Side-chain replacements in a minibinder against a bacterial S-adenosylhomocysteine hydrolase

The target surface covered by the binder consisted mainly of two strands, the serine-rich loop joining them, and a second loop from farther along the chain. It offered hydroxyl and backbone groups, an exposed isoleucine and several arginines. The target was a bacterial S-adenosylhomocysteine hydrolase, possibly a single domain of it, and the binder was a helical protein of 64 residues. All structures and changes in binding described here were computed, not measured.

Target sequence: MAVKRKRTLEQKICYRIKRAKESTFIPKDFSDLSGRDQVLRALRNLIAKNLIIRVGQGVYTRARISSISRRPVPEENLRAIAITALEKSGVTVLPTQYEREYNQGRTTQVPTGMVVGVNKRVKKKIGFNGRFIKYEKVSQPRTD

Starting binder sequence: SEAEKEEIKRLALEIFDKNKKYFTEENKKQFREIINNAPKYALLELDERLEKLFKQAKKEAAAR

A model of the two together, with the target as the first chain:
């Protein structure tokens, strides 16, 4: 009787990525499966297979194939990707001043999505095809 | 790059021509506007706008 083959680390990571509701991952999301170096190697292999895209240092997003360009592109917009990555890294995402003004009815102009409000300084560069998210440090109201 | 944008525009024109019967006059107008505004878009944005338009046009045609 043939021995049933176990999934490789790469296959386990791929399966988790494919079934997740979220599309954006950091290596910590797989630390239960293997050590960091093995996880990073598996992620590189998945990038080579066009299954994920690296959009920043330690930030990976599930890819889909564009029906126009026929290239791998992110499933979500860059702002959504950045928010998920930052929150997974312990950074609090907050509305920017412009977004607060829009939400308060002080302007009718919808904010553009390339700036992310943050509670602390962020050096992480998150981008795709030469476009990068910008950060605005926002003073948090006191939480009581 | 500008070369990559031209490739995307070319691929979009091929799809448009092959599927022209599915496009309403409004879809055709929106296609022309996206193409004319391509210099303003980042590469990913151009790709996404074209993809969204064609998906909507195909959905509308199926509903007719």
């Amino acid at each position: 009787m043939a021995v049933k083959r176990k999934r490789t680390l790469e296959q386990k990571i791929c399966y988790r990525i494919k079934r997740a509701k979220e599309s954006t991952f950091i290596p910590k999301d797989f630390s239960d499966l293997s050590g960091r170096d093995q996880v990073l190697r598996a992620l590189r292999n998945l990038i080579a297979k066009n299954l994920i895209i690296r959009v920043g240092q330690g930030v990976y997003t599930r890819a889909r194939i564009s029906s126009i360009s026929r290239r791998p592109v992110p499933e979500e917009n860059l702002r959504a990707i950045a928010i998920t990555a930052l929150e997974k890294s312990g950074v609090t995402v907050l509305p920017t001043q412009y977004e607060r003004e829009y939400n308060q009815g002080r302007t009718t102009q919808v904010p553009t999505g390339m700036v992310v409000g943050v509670n602390k300084r962020v050096k992480k560069k998150i981008g795709f095809n030469g476009r990068f998210i910008k950060y605005e440090k926002v003073s948090q109201p006191r939480t009581d | 790059s500008e070369a990559e944008k031209e490739e995307i525009k070319r691929l979009a024109l091929e799809i448009f021509d092959k599927n022209k019967k599915y496009f309403t006059e409004e879809n055709k107008k929106q296609f022309r506007e996206i193409i004319n505004n391509a210099p303003k878009y980042a590469l990913l944005e151009l790709d996404e706008r074209l993809e969204k338009l064609f998906k909507q046009a195909k959905k509308e045609a199926a509903a007719r």

In helix 1 of the starting binder, Glu4 and Glu7 formed salt bridges with target Arg71, while Ile8, Leu11 and Ile15 lay along target Ile68 and Ser69. In helix 3, Asp47 and Glu51 hydrogen-bonded to the target's serines, and Leu50 and Phe54 covered Ile68. Binder residues 42 to 44 met the second target loop, Phe128 to Arg131. Each candidate was made from the working design, the best obtained up to that point, and compared with it. Throughout, residues numbered 64 or higher belong to the target and the rest to the binder.

E7Y+L44W+E48W was predicted to make binding much weaker. Binder Glu7 had paired with target Arg71, Leu44 had rested against Val73, Pro74 and Phe128, and Glu48 had only grazed Arg64. The candidate could not be placed reliably on the target, so its contacts were unknown. The lost charge pair or the bulk of the tryptophans may have been responsible.

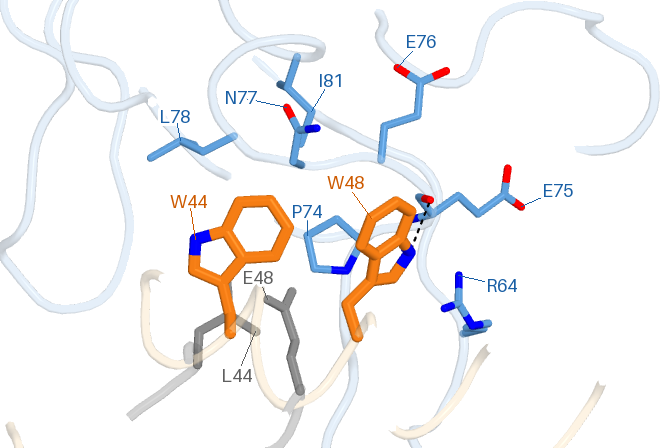
L44W and E48W are shown near target Arg64, Pro74 and Leu78, with old side chains in gray, new ones in orange and target residues in blue. These views use one predicted model apiece and draw its polar contacts as dashes; the discussion ignores those that don't recur across predictions.

The L11N variant was a stronger predicted binder than the working design, and the replacement was kept. In helix 1, Leu11 had leaned on target Ser69, whereas Asn11 hydrogen-bonded to the backbone of Ile68 and lay against Arg70. An amide probably suited this polar edge better than a hydrocarbon. Elsewhere, binder Glu14 gained a salt bridge with Arg70, Leu43 a backbone hydrogen bond with Asn129, and Ala42 a contact with Gly130, although Ile15 left Ile68 and Leu44 left Val73.

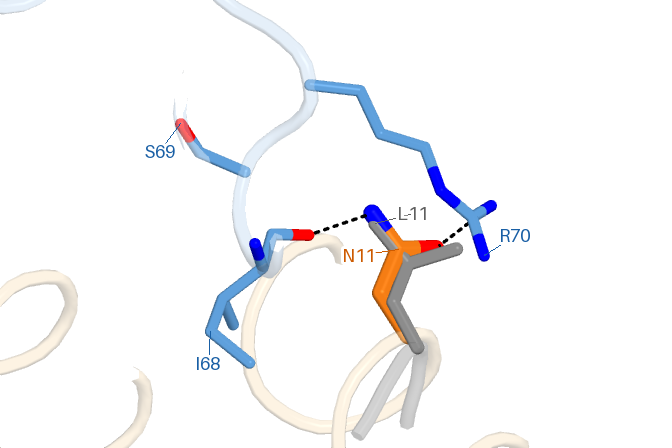
L11N is shown with target Ile68, Ser69 and Arg70.

With E14M, predicted binding went down sharply. Glu14 in helix 1 had paired with target Arg70, but the uncharged methionine found no lasting partner. Binder Leu44 also lost its contact with Leu78 and its backbone bond with Asn129, and Glu51 its packing against Ser67. The charge pair may therefore have helped to seat the binder as a whole.

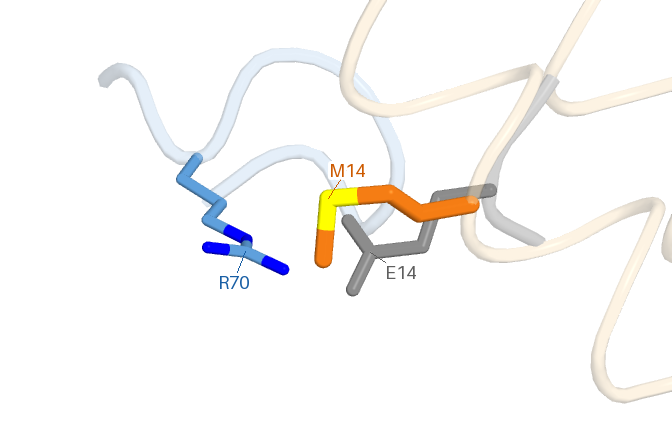
E14M is shown beside target Arg70.

Given L44A, binding was expected to improve, and this candidate became the working design. Leu44, near the start of helix 3, had touched target Leu78, Phe128 and Arg131. Alanine gave up Leu78 but retained the others, added packing against Asn129 and preserved the backbone hydrogen bond to it. A methyl group plausibly let the helix fit more closely against this loop.

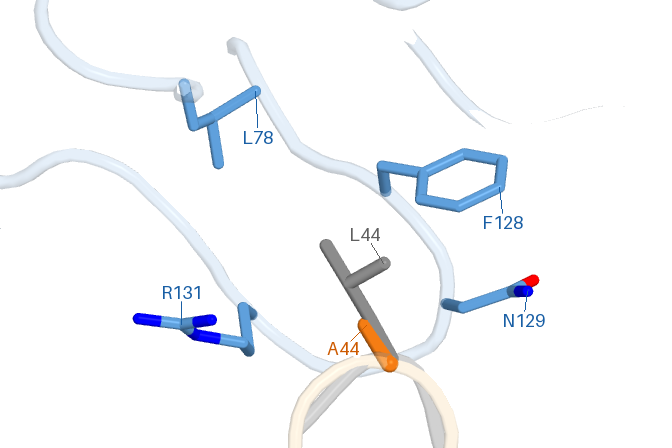
L44A is shown among target Leu78, Phe128, Asn129 and Arg131.

According to the structural model, E51N greatly decreased binding to the target. Glu51 in helix 3 had formed a salt bridge with target Arg64, hydrogen-bonded to the side chain and backbone of Ser67, and lain along Ser66 to Ile68. The shorter, neutral asparagine managed only a hydrogen bond to Ser66 and contact with Ile68, and binder residues 42 to 44 lost some packing against the second loop. Charge and reach may both have mattered.

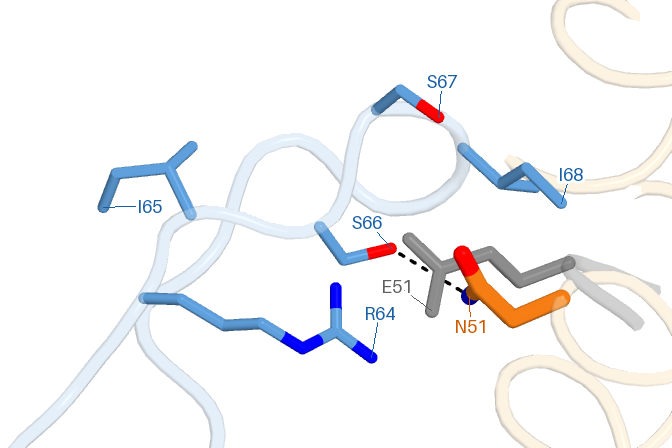
E51N is shown against the target segment from Arg64 to Ile68.

A42Q made predicted binding weaker. Ala42, in the binder loop before helix 3, had touched target Gly130, and glutamine reached Arg131 as well. The contacts did not explain the decline, although confining a longer side chain at a tight junction could carry a cost.

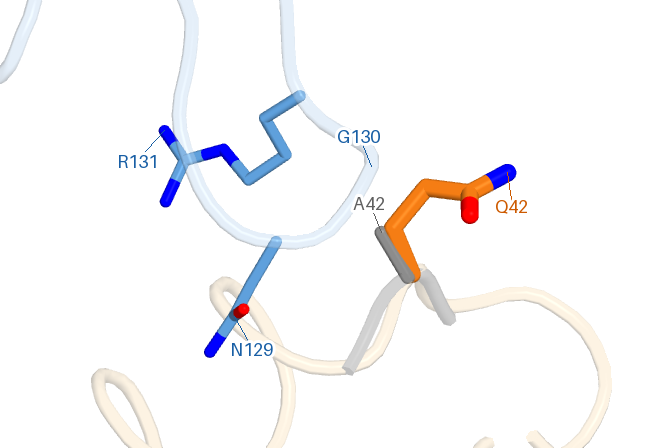
A42Q is shown with target Asn129, Gly130 and Arg131.

The L43V+L50V+F54Y variant was modelled as a far weaker binder than the working design. Leu43 had packed against target Asn129 and shared a backbone hydrogen bond with it, whereas Val43 hardly reached it. Farther along helix 3, Val50 and Tyr54 still met Ile68, while Glu4 in helix 1 lost its packing against Arg71. A smaller aliphatic group and a more polar ring may have covered Ile68 less well, but the individual effects could not be separated.

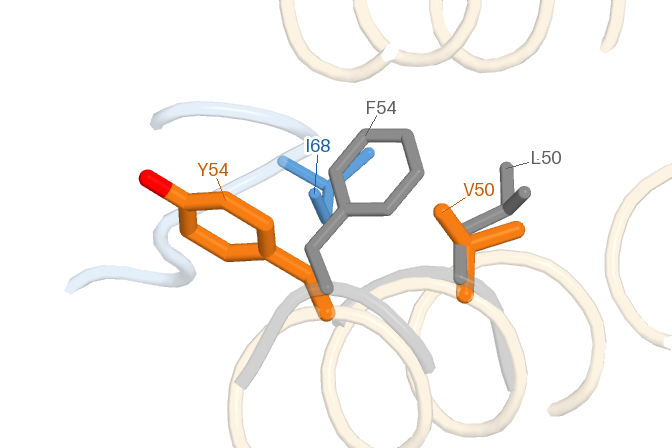
F54Y and L50V are shown around target Ile68.

With D47Q, computed binding fell steeply. Asp47 in helix 3 had hydrogen-bonded to target Ser66 and to both the side chain and backbone of Ser69. No dependable bound arrangement emerged with glutamine. A compact carboxylate can accept bonds from closely spaced hydroxyl and backbone NH groups, which the longer, neutral amide presumably could not match.

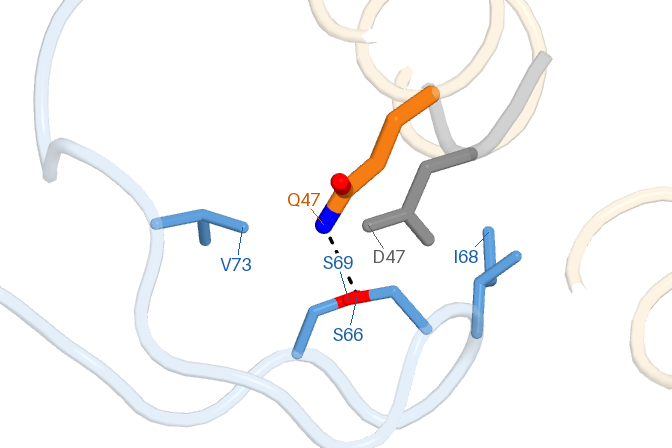
D47Q is shown with target Ser66, Ile68, Ser69 and Val73.

Given E51R, the model expected greatly diminished binding. The binder lost the carboxylate that had engaged target Arg64 and Ser67, and its position on the target became uncertain. Repulsion between the new arginine and Arg64 was a likely contributor, though the asparagine result suggested that losing the glutamate was already costly.

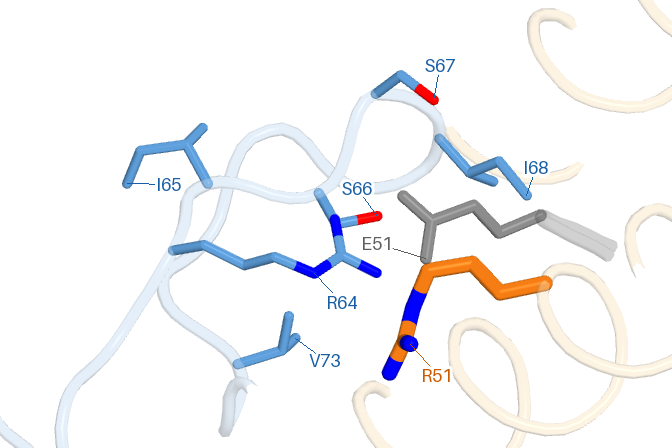
E51R is shown near target Arg64, Ser66, Ser67 and Ile68.

According to the structural model, E2R+E4L+L43V increased binding, and all three replacements were carried forward. Binder residue 2 had no persistent target contact in either form. Leu4 gave up the salt bridge with target Arg71 but still lay against that residue, Val43 retained the packing and backbone bond with Asn129, and Asn11 renewed its contact with Arg70. This candidate alone could not assign the gain, but it indicated that Val43 could be accommodated.

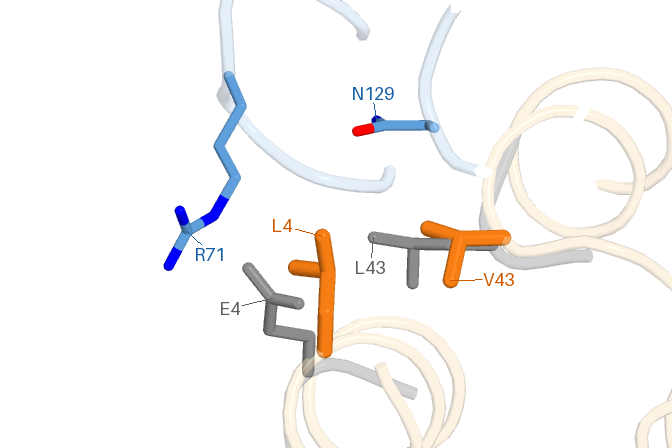
E4L and L43V are shown with target Arg71 and Asn129.

A42I was predicted to make binding weaker. Like glutamine, isoleucine extended the contact from target Gly130 to Arg131. Here, however, binder Val43 lost its backbone bond with Asn129 and Ala44 its contact with Phe128. The two results suggested that extra bulk at position 42, polar or not, fitted poorly against this loop.

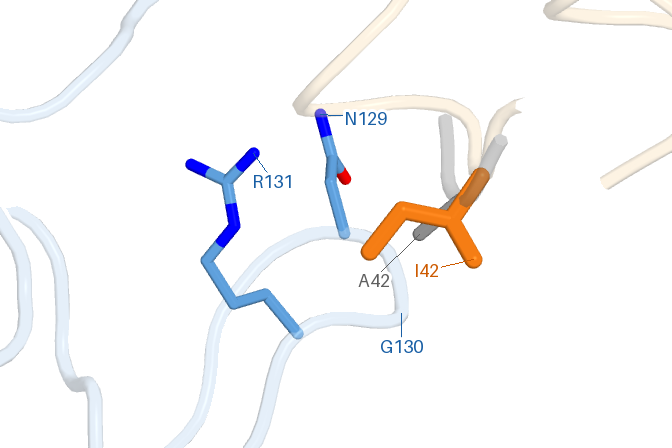
A42I is shown beside target Asn129, Gly130 and Arg131.

The E7I+N11T+A44W variant was a much weaker predicted binder than the working design. It removed the acid paired with target Arg71, the amide bonded to the Ile68 backbone, and the small side chain nestled against Phe128, Asn129 and Arg131. No trustworthy complex was obtained, and any of these changes could have been responsible.

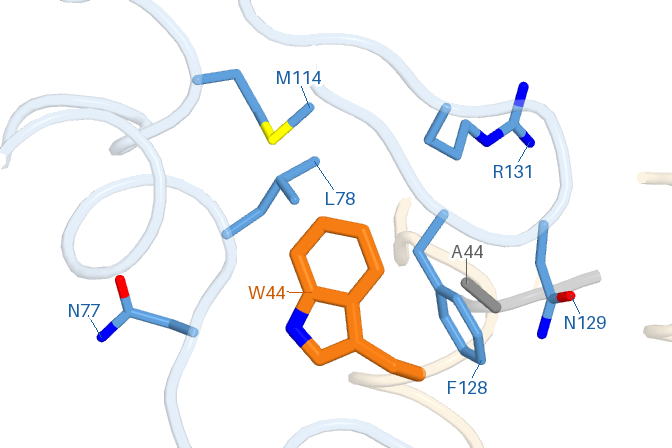
A44W is shown among target Leu78, Met114, Phe128, Asn129 and Arg131.

With N11F+A44L+D47E, modelled binding dropped markedly. Binder Phe11 touched target Ile68 and Ser69 but lacked the hydrogen bond made by asparagine. Leu44 lay against Val73, Pro74 and Phe128 without the backbone bond to Asn129, and Glu47 reached the Ser66 and Ser69 hydroxyls but not the Ser69 backbone. Leu4 also moved from Arg71 to Asn129 and Glu14 parted from Arg70, suggesting that the larger side chains together had shifted the binder.

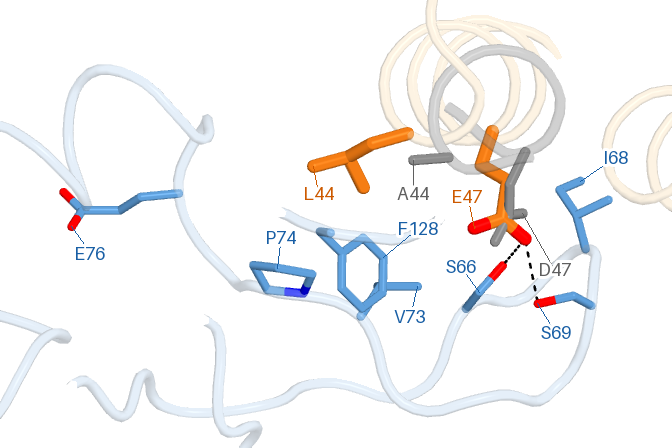
D47E and A44L are shown with target Ser66, Ser69, Val73, Pro74 and Phe128.

Given A44R+E51D+F54I, binding was expected to be severely diminished. The candidate had no well-defined placement from which to read contacts. Arg44 would have brought bulk and positive charge near target Arg131, Asp51 might have fallen short of Arg64 and Ser67, and Ile54 lacked the ring that had covered Ile68. None of these possibilities was tested alone.

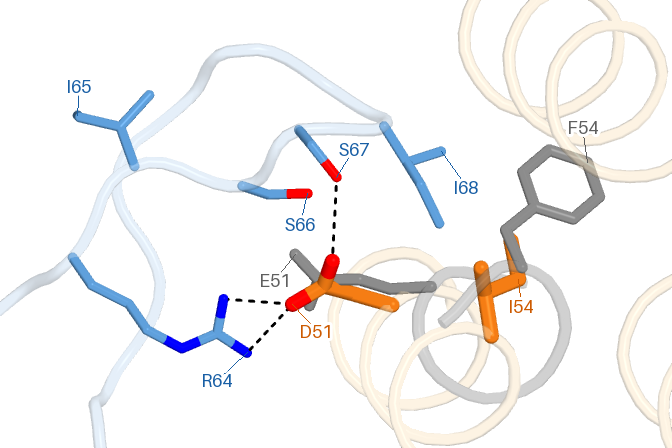
E51D and F54I are shown along target Arg64 to Ile68.

According to the structural model, L4E decreased binding to the target. This reversion in helix 1 exchanged leucine's packing against target Arg71 for a salt bridge, with no other contact changes. It isolated Leu4 as beneficial in this design. With binder Glu7 already pairing with Arg71, covering the arginine's aliphatic stem may have been worth more than another exposed charge pair.

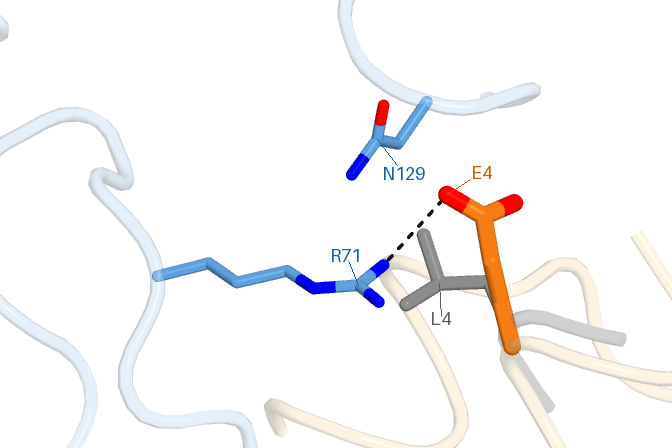
L4E is shown with target Arg71 and Asn129.

D47E on its own made predicted binding weaker. Glutamate kept the hydrogen bonds to target Ser66 and Ser69, including that to the backbone, but no longer packed against Ser69. Binder Asn11 lost contact with Arg70 and Leu50 with Ile68, while Glu51 traded its bond to the Ser67 backbone for one to Ser66. Since the charge was unchanged, the extra methylene probably disturbed the fit around the loop.

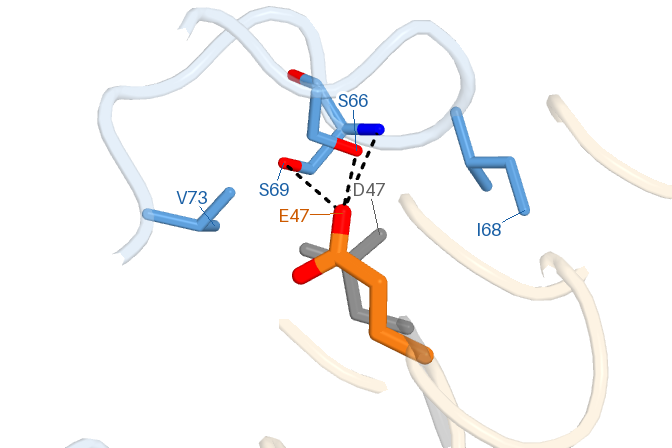
D47E is shown near target Ser66, Ile68, Ser69 and Val73.

The A12V variant was computed to be a weaker binder than the working design. Either side chain at this helix 1 position only brushed target Ile68, and binder Phe54 gained a contact with Ser67. The contacts offered no explanation for the decline.

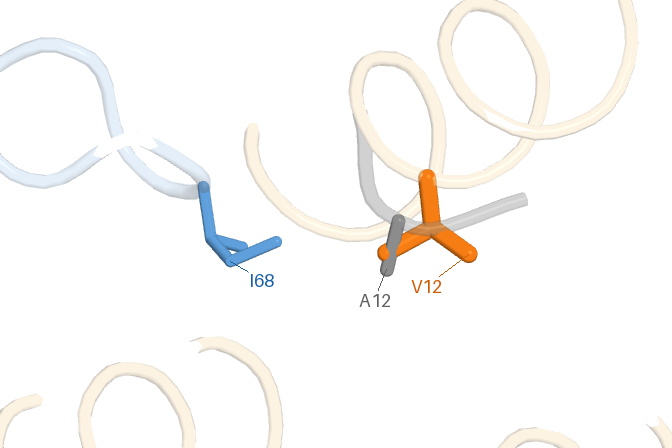
A12V is shown beside target Ile68.

With E7T+A42S+V43L, predicted binding went down by a wide margin. Binder Thr7 had no stable partner in place of the salt bridge to target Arg71, and Glu14 lost its bridge to Arg70. Ser42 still met Gly130, while Leu43 touched Asn129 without the backbone bond. Leucine had supported that bond in earlier designs, so its loss probably reflected the combination of side chains.

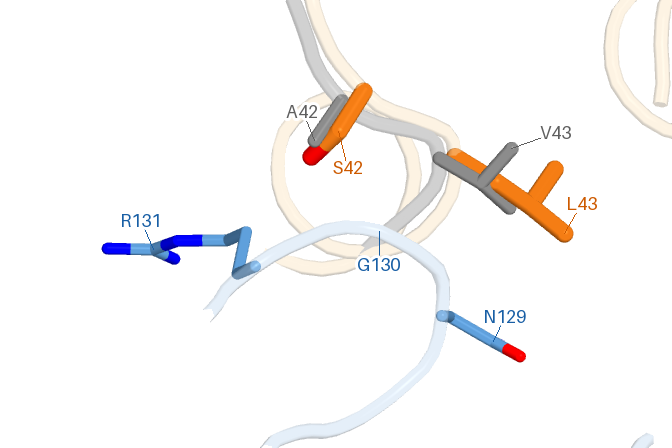
A42S and V43L are shown with target Asn129, Gly130 and Arg131.

The best design overall carried E2R+E4L+N-terminal-helix replacement L11N, together with L43V+L44A in helix 3. It was predicted to bind far better than the starting binder, and its interface was modelled with confidence.

Final binder sequence: SRALKEEIKRNALEIFDKNKKYFTEENKKQFREIINNAPKYAVAELDERLEKLFKQAKKEAAAR

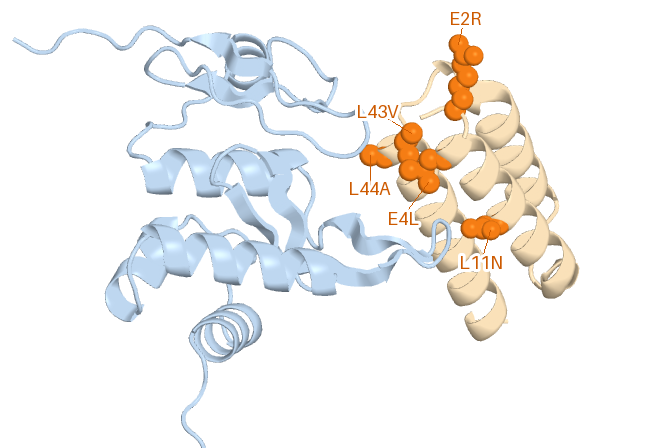
The whole final complex is shown with the target in pale blue, the binder in pale orange and the side chains that differ from the start as orange spheres.

Taken together, the predictions favored a binder that met the target's serine-rich loop with acids of particular lengths: aspartate at position 47 for Ser66 and Ser69, and glutamate at 51 for Arg64 and Ser67. Binder Ile15, Leu50 and Phe54 gave target Ile68 a nonpolar cover, although none was varied alone. Along helix 1, the favored pattern was leucine at 4 against Arg71, asparagine at 11 for the Ile68 backbone, and glutamate at 14 for Arg70. Glutamate at 7 also appeared useful for Arg71, on the evidence of combined replacements only.

At the target's second loop, the predictions favored alanine at binder positions 42 and 44, with the backbones of residues 43 and 44 hydrogen-bonded to that of Asn129. They argued against enlarging positions 12, 42 or 44, lengthening Asp47, removing the acids at 14, 47 or 51, and placing arginine at 51 opposite target Arg64.